Scientist: The target is a nuclear transport factor 2 family protein from Noviherbaspirillum.
Target sequence: MYGFELCRQYQDAINKGNLEQIMTLFAENASVSAPLTGRSTARKFHEWLFGTTKETITRLRCVFQSLDNNASLAMQLHYTWILNNGKTLEFDGVMIFEFSADRKTISKLTIIYDTEPIRTHVSQHALAAIR
Starting binder, our first template: MRPEALRPVPPEEDDGFVYLELRDENGVPLLRAAMEAEGEVDAEFLREAARHLLSANEMIERHEDTPSVRRHIRNLRRDLAAS

Modelled complex:
């Protein structure tokens, strides 16, 4: 499965809260599109994430890739966010990875999850600050 | 999704994952998936894998449109509809 190891390295870096390790996995001008925050640079998104959460834990449920399009890969993950106020949130989501032309880095990450159970626990100011 | 559409395949390496293929009605492979190995690969394991794949597709369908997400949705829908 093409690109799976790169995506697993990203998941491990997220679970460690290691921003600089994460940034080695993204292309120079890579972007992240996510619910609540919209489109931002990979650095700005992960700074927001680690500033908003005390801890972010992901567990892989499934990974999948079309056999006639290996330029992207999708991971279904279970998230546990421990917020700075001690609140714990758990939810499922999908990450869609698009790879750079040399296939060594992530050029775009699209994050998909239902915002309804999360919005009430994340301040609107914190969400607006990343825009 | 037909129960036999999602089939185990040999692992690419010994990495603790079970690799699966989704195939159309003619046996043509469309999509490859992987899940952590938690026990025997039996009918219940395959049903759980199918549930994850369908759940992920539903999430993608509800997402706000971007060109990359639209392309991924079309690919996934085509692969699921062919199975």
């Amino acid at each position: 499965m093409y690109g799976f190891e790169l995506c697993r390295q990203y998941q491990d870096a997220i679970n460690k809260g290691n921003l600089e390790q994460i940034m080695t996995l993204f292309a120079e001008n890579a972007s992240v599109s996510a619910p609540l925050t919209g489109r931002s640079t990979a650095r700005k998104f992960h700074e927001w994430l680690f500033g908003t959460t005390k801890e972010t834990i992901t567990r892989l449920r499934c990974v999948f890739q079309s056999l006639d399009n290996n330029a992207s890969l999708a991971m279904q993950l279970h998230y546990t966010w421990i917020l700075n106020n001690g609140k714990t949130l758990e939810f499922d989501g999908v990450m869609i990875f698009e790879f750079s032309a040399d296939r060594k880095t992530i050029s775009k990450l699209t994050i998909i999850y239902d915002t309804e159970p999360i919005r009430t626990h994340v301040s609107q100011h914190a969400l607006a600050a990343i825009r | 999704m037909r129960p036999e559409a999602l089939r185990p395949v040999p692992p690419e390496e010994d990495d603790g994952f079970v690799y699966l293929e989704l195939r159309d009605e003619n046996g043509v492979p469309l999509l490859r998936a992987a899940m952590e190995a938690e026990g025997e690969v039996d009918a219940e394991f395959l049903r759980e894998a199918a549930r994850h794949l369908l759940s992920a597709n539903e999430m993608i369908e509800r997402h706000e449109d971007t060109p990359s997400v639209r392309r991924h949705i079309r690919n996934l829908r085509r692969d699921l509809a062919a199975s």
Every structure and every effect we discuss is computed by a prediction model, not measured, and real binding may differ.

Scientist: The first candidate changes a loop residue of the binder. Is p.Phe17Leu expected to increase the affinity of the binder for the target?

Colleague: No; no change is expected, so the template stays as it is. Phe17 lies against the target's Phe4, Arg8 and Leu60. Leu17 keeps Phe4 and Leu60 but loses Arg8, while the binder's Tyr19 picks up the target's Met1. My inference is that leucine is still greasy and large enough to cover this patch, so the aromatic ring isn't essential.

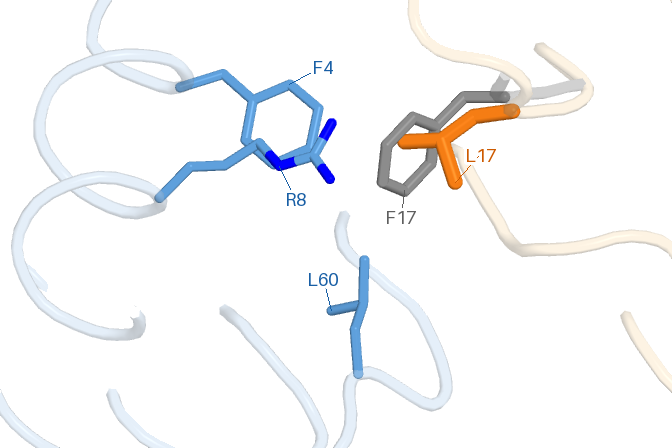
Close-up of p.Phe17Leu, with the old side chain in gray, the new one in orange and the target's Phe4, Arg8 and Leu60 in blue. The close-ups each come from a single predicted structure, whose polar contacts are dashed; a bond that most other predictions lack is treated as absent in the text.

Scientist: Next, two substitutions together: p.Ala5Ser in a loop and p.Asn75Arg on the second helix. What verdict would you give the pair for binding the target?

Colleague: Unfavourable; binding is predicted to go down, and neither substitution is kept. Position 5 has no lasting contact with the target before or after. Asn75 only grazes the target's Asn69, and Arg75 sits loosely near Asp68 and Asn69. A positive charge near an aspartate might have been expected to help, so the contacts don't explain the drop. Nor can we tell which of the two substitutions is responsible.

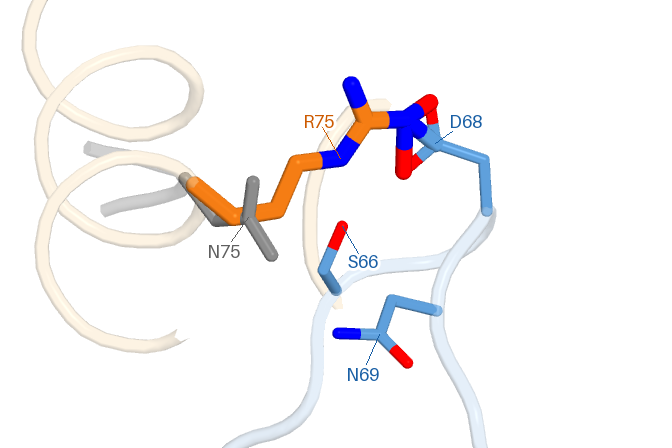
Close-up of p.Asn75Arg, with the target's Ser66, Asp68 and Asn69.

Scientist: Then p.Ser55Pro, on the binder's first helix. Is complex formation with the target favoured or disfavoured by it?

Colleague: Strongly disfavoured, according to the prediction, so Ser55 stays. Its side chain hydrogen-bonds to the target's Gln76. With Pro55, the model no longer finds a placement of the binder it can trust. The likely reason is that proline lacks the backbone N–H a helix uses to hold itself together, so the damage may reach well beyond one lost hydrogen bond.

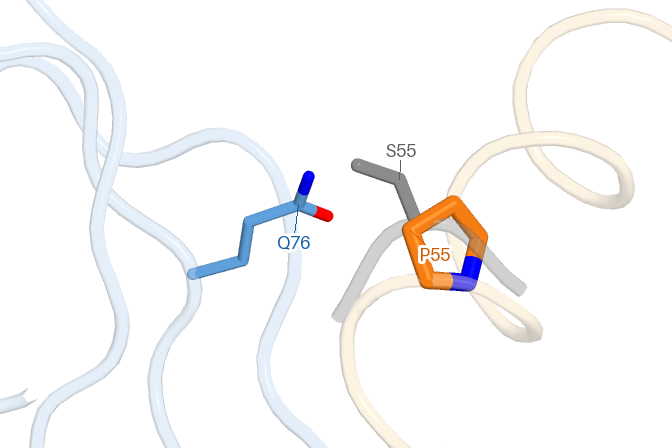
Close-up of p.Ser55Pro, with the target's Gln76.

Scientist: On the binder's third strand, would p.Leu30Ala be a gain or a loss for binding to the target?

Colleague: Neither one, by the prediction; the template is unchanged. Residue 30 pairs with the target's Leu67, backbone to backbone, and Ala30 keeps that pairing. The neighbouring Pro29 loses its contact with Leu67, at no visible cost. It seems that the backbone does the work here and the leucine side chain adds little.

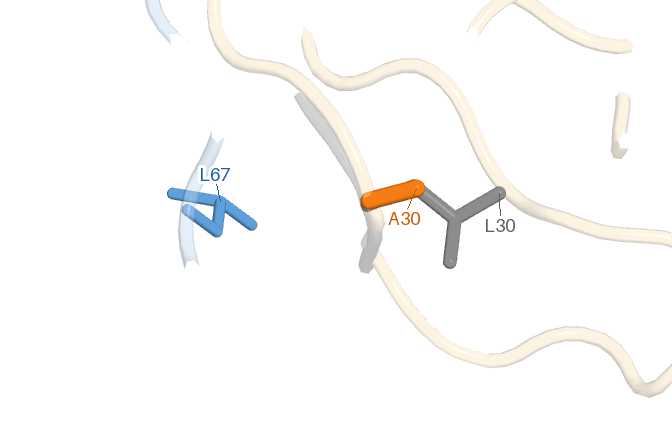
Close-up of p.Leu30Ala, with the target's Leu67.

Scientist: Now two loop positions at once, p.Glu12Tyr and p.Pro29Tyr. Can this double variant out-bind the running best?

Colleague: No, it is predicted to fall far short, and both substitutions are dropped. In the template, the Glu12 side chain hydrogen-bonds to the backbone of the target's Met1 and also lies against that residue, while Pro29 rests on Leu67. With both tyrosines in place, the model has no dependable arrangement of the complex. Tyrosine is much bulkier than proline and lacks glutamate's charge, so either change could plausibly be at fault; this pair can't separate them.

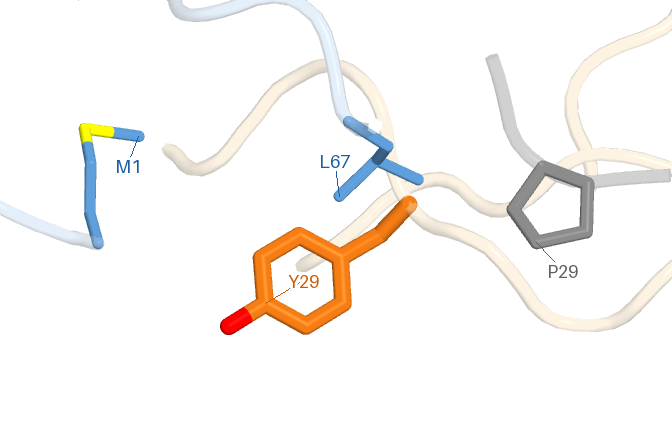
Close-up of p.Pro29Tyr, with the variant laid onto the earlier design's pose and the target's Met1 and Leu67 shown.

Scientist: Back to position 17, this time with a helix change: p.Phe17Tyr plus p.Leu53Ile. Say whether the pair hurts or helps the binder's binding to the target.

Colleague: Neither, as far as the model can tell, and the template holds. Tyr17 keeps all three of Phe17's neighbours: Phe4, Arg8 and Leu60. On the first helix, Leu53 rests on the target's Phe64, whereas Ile53 only brushes Cys62. Elsewhere, the binder's Asp15 gains a salt bridge with Arg8 and Ala34 reaches Phe4, but Ser55 loses its hydrogen bond to Gln76. These gains and losses may simply offset each other.

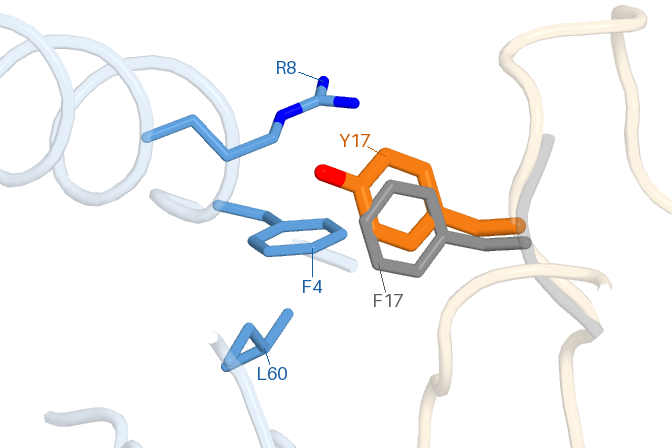
Close-up of p.Phe17Tyr, with the target's Phe4, Arg8 and Leu60.

Scientist: Another pair: p.Arg32Val on the third strand and p.Met59Leu on the first helix. Is it expected to increase the affinity of the binder for the target?

Colleague: No; no change is expected, and neither is carried forward. Val32 keeps the backbone pairing with the target's Gln65, stays against Met1 and adds Leu67. Leu59 still covers Gly93 and Val94 but gives up Asp92, and the binder's His52 loses its packing against Gln76. Both new side chains are hydrophobic, which seems to be tolerated at these two positions.

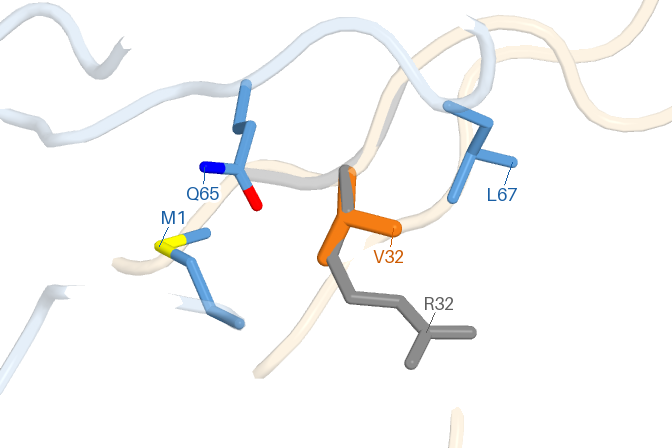
Close-up of p.Arg32Val, with the target's Met1, Gln65 and Leu67.

Scientist: Position 17 again, now stripped down: p.Phe17Gly. What verdict would you give it for binding the target?

Colleague: Unfavourable; binding is predicted to go down sharply, so Phe17 remains. Glycine has no side chain, and all the contacts with Phe4, Arg8 and Leu60 disappear. Set beside the leucine and tyrosine variants, this suggests that the site needs a large, mostly hydrophobic side chain more than it needs phenylalanine in particular.

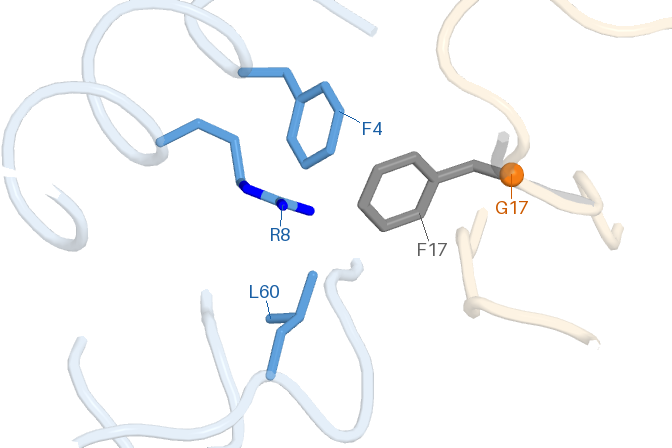
Close-up of p.Phe17Gly, with the target's Phe4, Arg8 and Leu60.

Scientist: And position 29 on its own, with p.Pro29Met. Is complex formation with the target favoured or disfavoured?

Colleague: Disfavoured, and by a large margin in the prediction; Pro29 stays. Met29 just skims the target's Leu67, where Pro29 rested firmly, and the binder's Arg32 loses Met1. Yet p.Leu30Ala also cost Pro29 its Leu67 contact and did no harm, so that contact can't be the whole story. Proline is more rigid than methionine, and perhaps that stiffness helps to hold the loop leading into the strand.

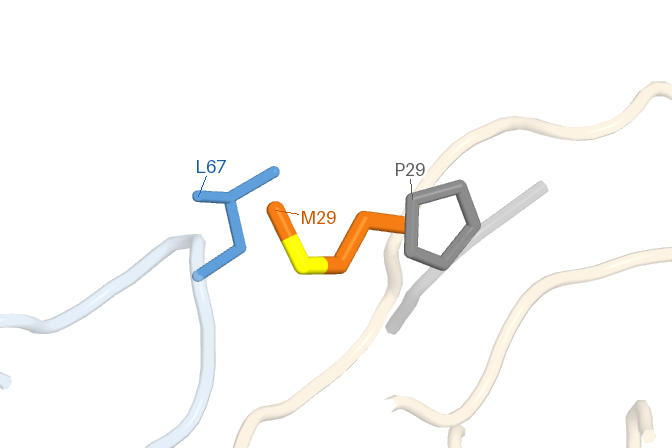
Close-up of p.Pro29Met, with the target's Leu67.

Scientist: On the first helix, would p.Ala56Lys be a gain or a loss for binding to the target?

Colleague: A loss, and a large one by the prediction, so Ala56 is retained. This small residue sits against the target's Phe64 and Gln76. With Lys56, the model can't place the complex with any assurance. The probable reason is that a long, charged side chain has no good home where a small one lay against an aromatic ring.

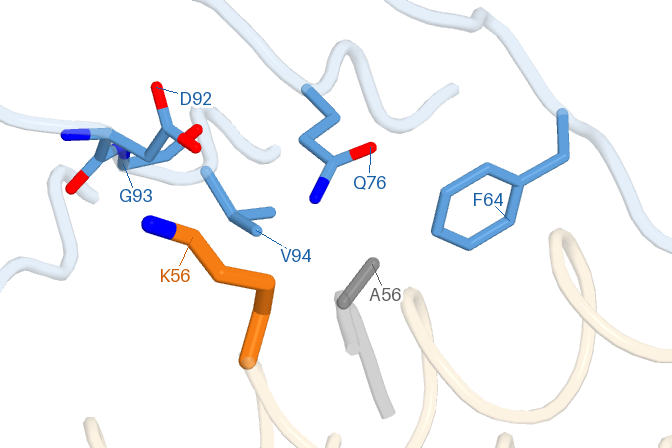
Close-up of p.Ala56Lys, with the variant laid onto the earlier design's pose and the target's Phe64, Gln76, Asp92, Gly93 and Val94 shown.

Scientist: Can the p.Met35Val variant, on the third strand, out-bind the running best?

Colleague: No, it is expected to fall far short, and Met35 is kept. Both Met35 and Val35 rest on the target's Cys62, so the direct contact survives. The binder's His52 does lose its packing against Gln76, but the same loss came with p.Arg32Val and p.Met59Leu at no cost. The contacts therefore don't explain so large a drop. Valine is smaller than methionine, which may matter in a way the contact list misses.

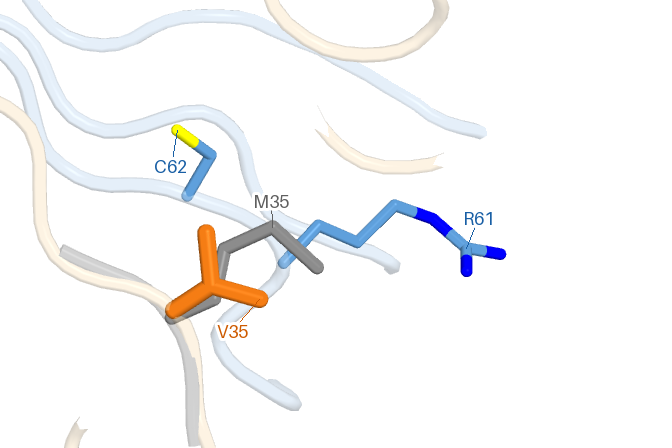
Close-up of p.Met35Val, with the target's Arg61 and Cys62.

Scientist: Staying on that strand, take p.Arg32Met and p.Ala34Val together. Say whether they hurt or help the binder's binding to the target.

Colleague: They help, according to the prediction, and both go into the template. Met32 keeps what Arg32 had: the backbone pairing with the target's Gln65 and the contact with Met1. Val34 keeps its backbone pairing with Val63 and newly covers Met1 and Phe4. In exchange, Phe17 loses Leu60, and His52 loses its contacts with Gln76. The extra hydrophobic cover from Val34 is a plausible source of the gain, but this pair alone doesn't prove it.

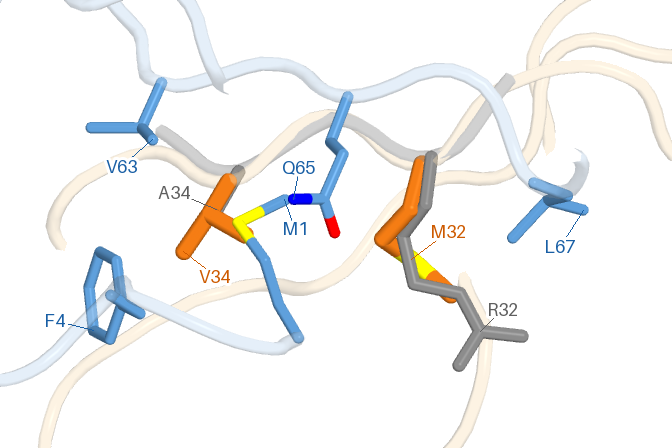
Close-up of p.Arg32Met and p.Ala34Val, with the target's Met1, Phe4, Val63, Gln65 and Leu67.

Scientist: That can be tested by putting the arginine back while keeping Val34. Is p.Met32Arg expected to increase the affinity of the binder for the target?

Colleague: No; no change is expected, and the template keeps Met32. Arg32 holds the backbone pairing with the target's Gln65 and swaps Met1 for Leu67. Since the arginine costs nothing here, p.Ala34Val probably accounts for most of the previous gain. Position 32 seems to accept either side chain, perhaps because its backbone pairing is the same in both.

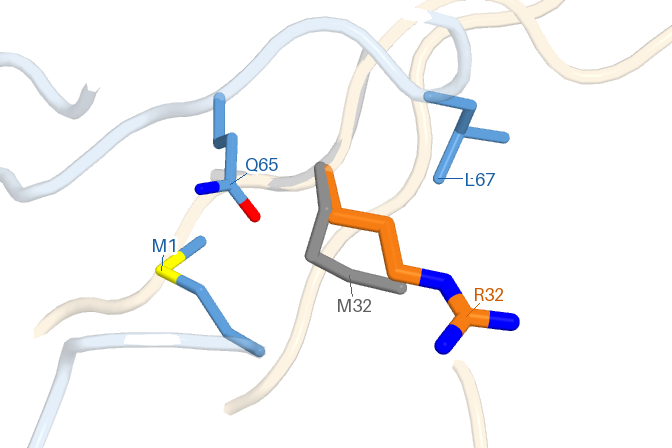
Close-up of p.Met32Arg, with the target's Met1, Gln65 and Leu67.

Scientist: Next is p.Asp65Pro, in a loop of the binder. What verdict would you give it for binding the target?

Colleague: Neutral; binding is predicted to stay flat, so Asp65 remains. Neither residue makes a lasting contact with the target, which fits the lack of effect. Proline was ruinous inside the first helix at position 55, but this loop seems to accommodate it.

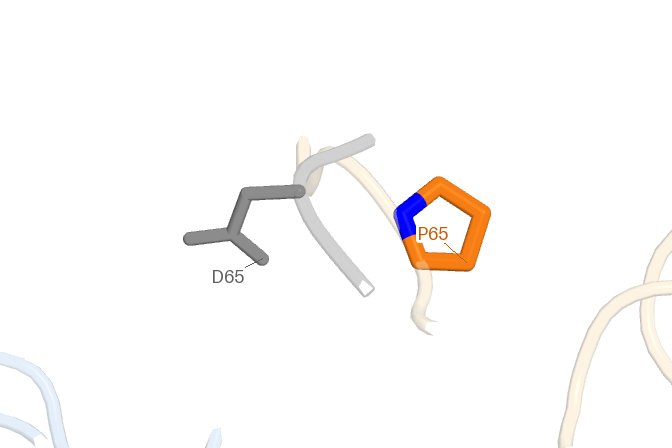
Close-up of p.Asp65Pro, with the old binder laid onto the new pose and no target residue close enough to be drawn.

Scientist: Another pair: p.Leu30Ile on the third strand and p.Glu36Gln in the loop after it. Is complex formation with the target favoured or disfavoured?

Colleague: Neither; formation is predicted to be unaffected, and the template stands. Ile30 keeps the backbone pairing with the target's Leu67, just as Ala30 did. Glu36 forms a salt bridge with Arg8 and lies against Leu60, while the uncharged Gln36 only skirts both. Losing that salt bridge has no visible net cost, though a small benefit from Ile30 could be masking one.

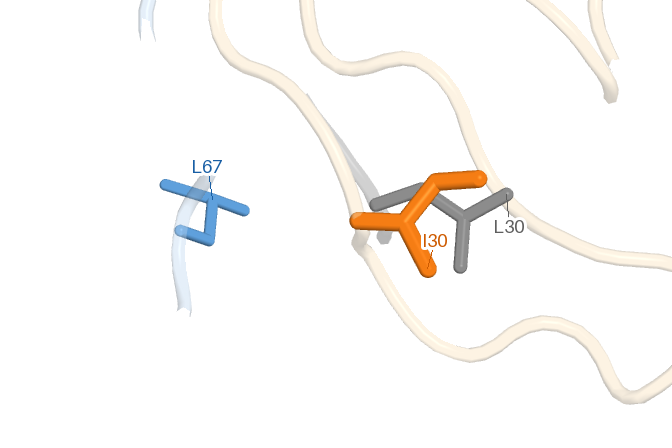
Close-up of p.Leu30Ile, with the target's Leu67.

Scientist: Now the second helix, near its end. Would p.Asp79Tyr be a gain or a loss for binding to the target?

Colleague: A gain, and a large one by the prediction; Tyr79 joins the template. Oddly, Asp79 hydrogen-bonds to the target's Ser66, while Tyr79 has no lasting contact of its own. The changes lie elsewhere: Met32 reaches Leu67, Leu53 reaches Cys62 and Asn57 reaches Phe64, while Pro29 lets go of Leu67. Those modest shifts don't fully explain so large an effect. Removing a negative charge may help, but that is a guess.

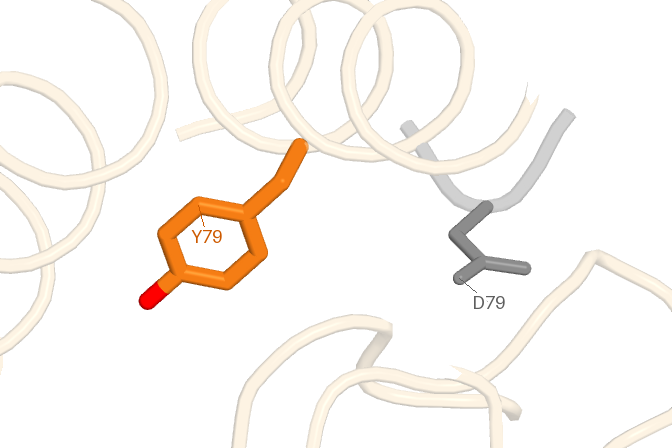
Close-up of p.Asp79Tyr, with the old binder laid onto the new pose and no target residue close enough to be drawn.

Scientist: So which design leads overall, and how does it differ from the start?

Colleague: The current template does, carrying p.Arg32Met, p.Ala34Val and p.Asp79Tyr. It is predicted to bind far better than the starting design, and the model is confident of its interface.
Best design: MRPEALRPVPPEEDDGFVYLELRDENGVPLLMAVMEAEGEVDAEFLREAARHLLSANEMIERHEDTPSVRRHIRNLRRYLAAS

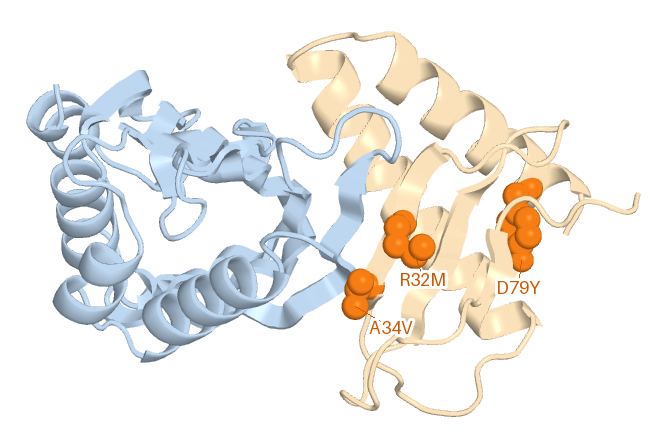
The whole final complex, with the target in pale blue, the binder in pale orange and the side chains that differ from the start as orange spheres.

Scientist: What does this target want from a binder, then?

Colleague: The predictions favor a strand paired with the target's edge, with hydrophobic cover around it. Residues 30, 32 and 34 pair through their backbones with the target's Leu67, Gln65 and Val63. Side chains at 30 can vary, and 32 accepts arginine or methionine. At 34, valine looks better than alanine because it can cover Met1 and Phe4. Keep methionine at 35 and proline at 29, even though the contacts don't fully say why.

Scientist: And away from the strand?

Colleague: Position 17 needs a bulky, largely hydrophobic side chain against Phe4; glycine is predicted to fail. The first helix should stay intact and fit closely: no proline at 55, no lysine at 56, and hydrophobic residues at 53 and 59, facing Phe64 and Val94. On the second helix, tyrosine is favored over aspartate at 79, for reasons still unclear. Be wary of arginine at 75 and tyrosine at 12, although each was only seen alongside another substitution, so neither is settled.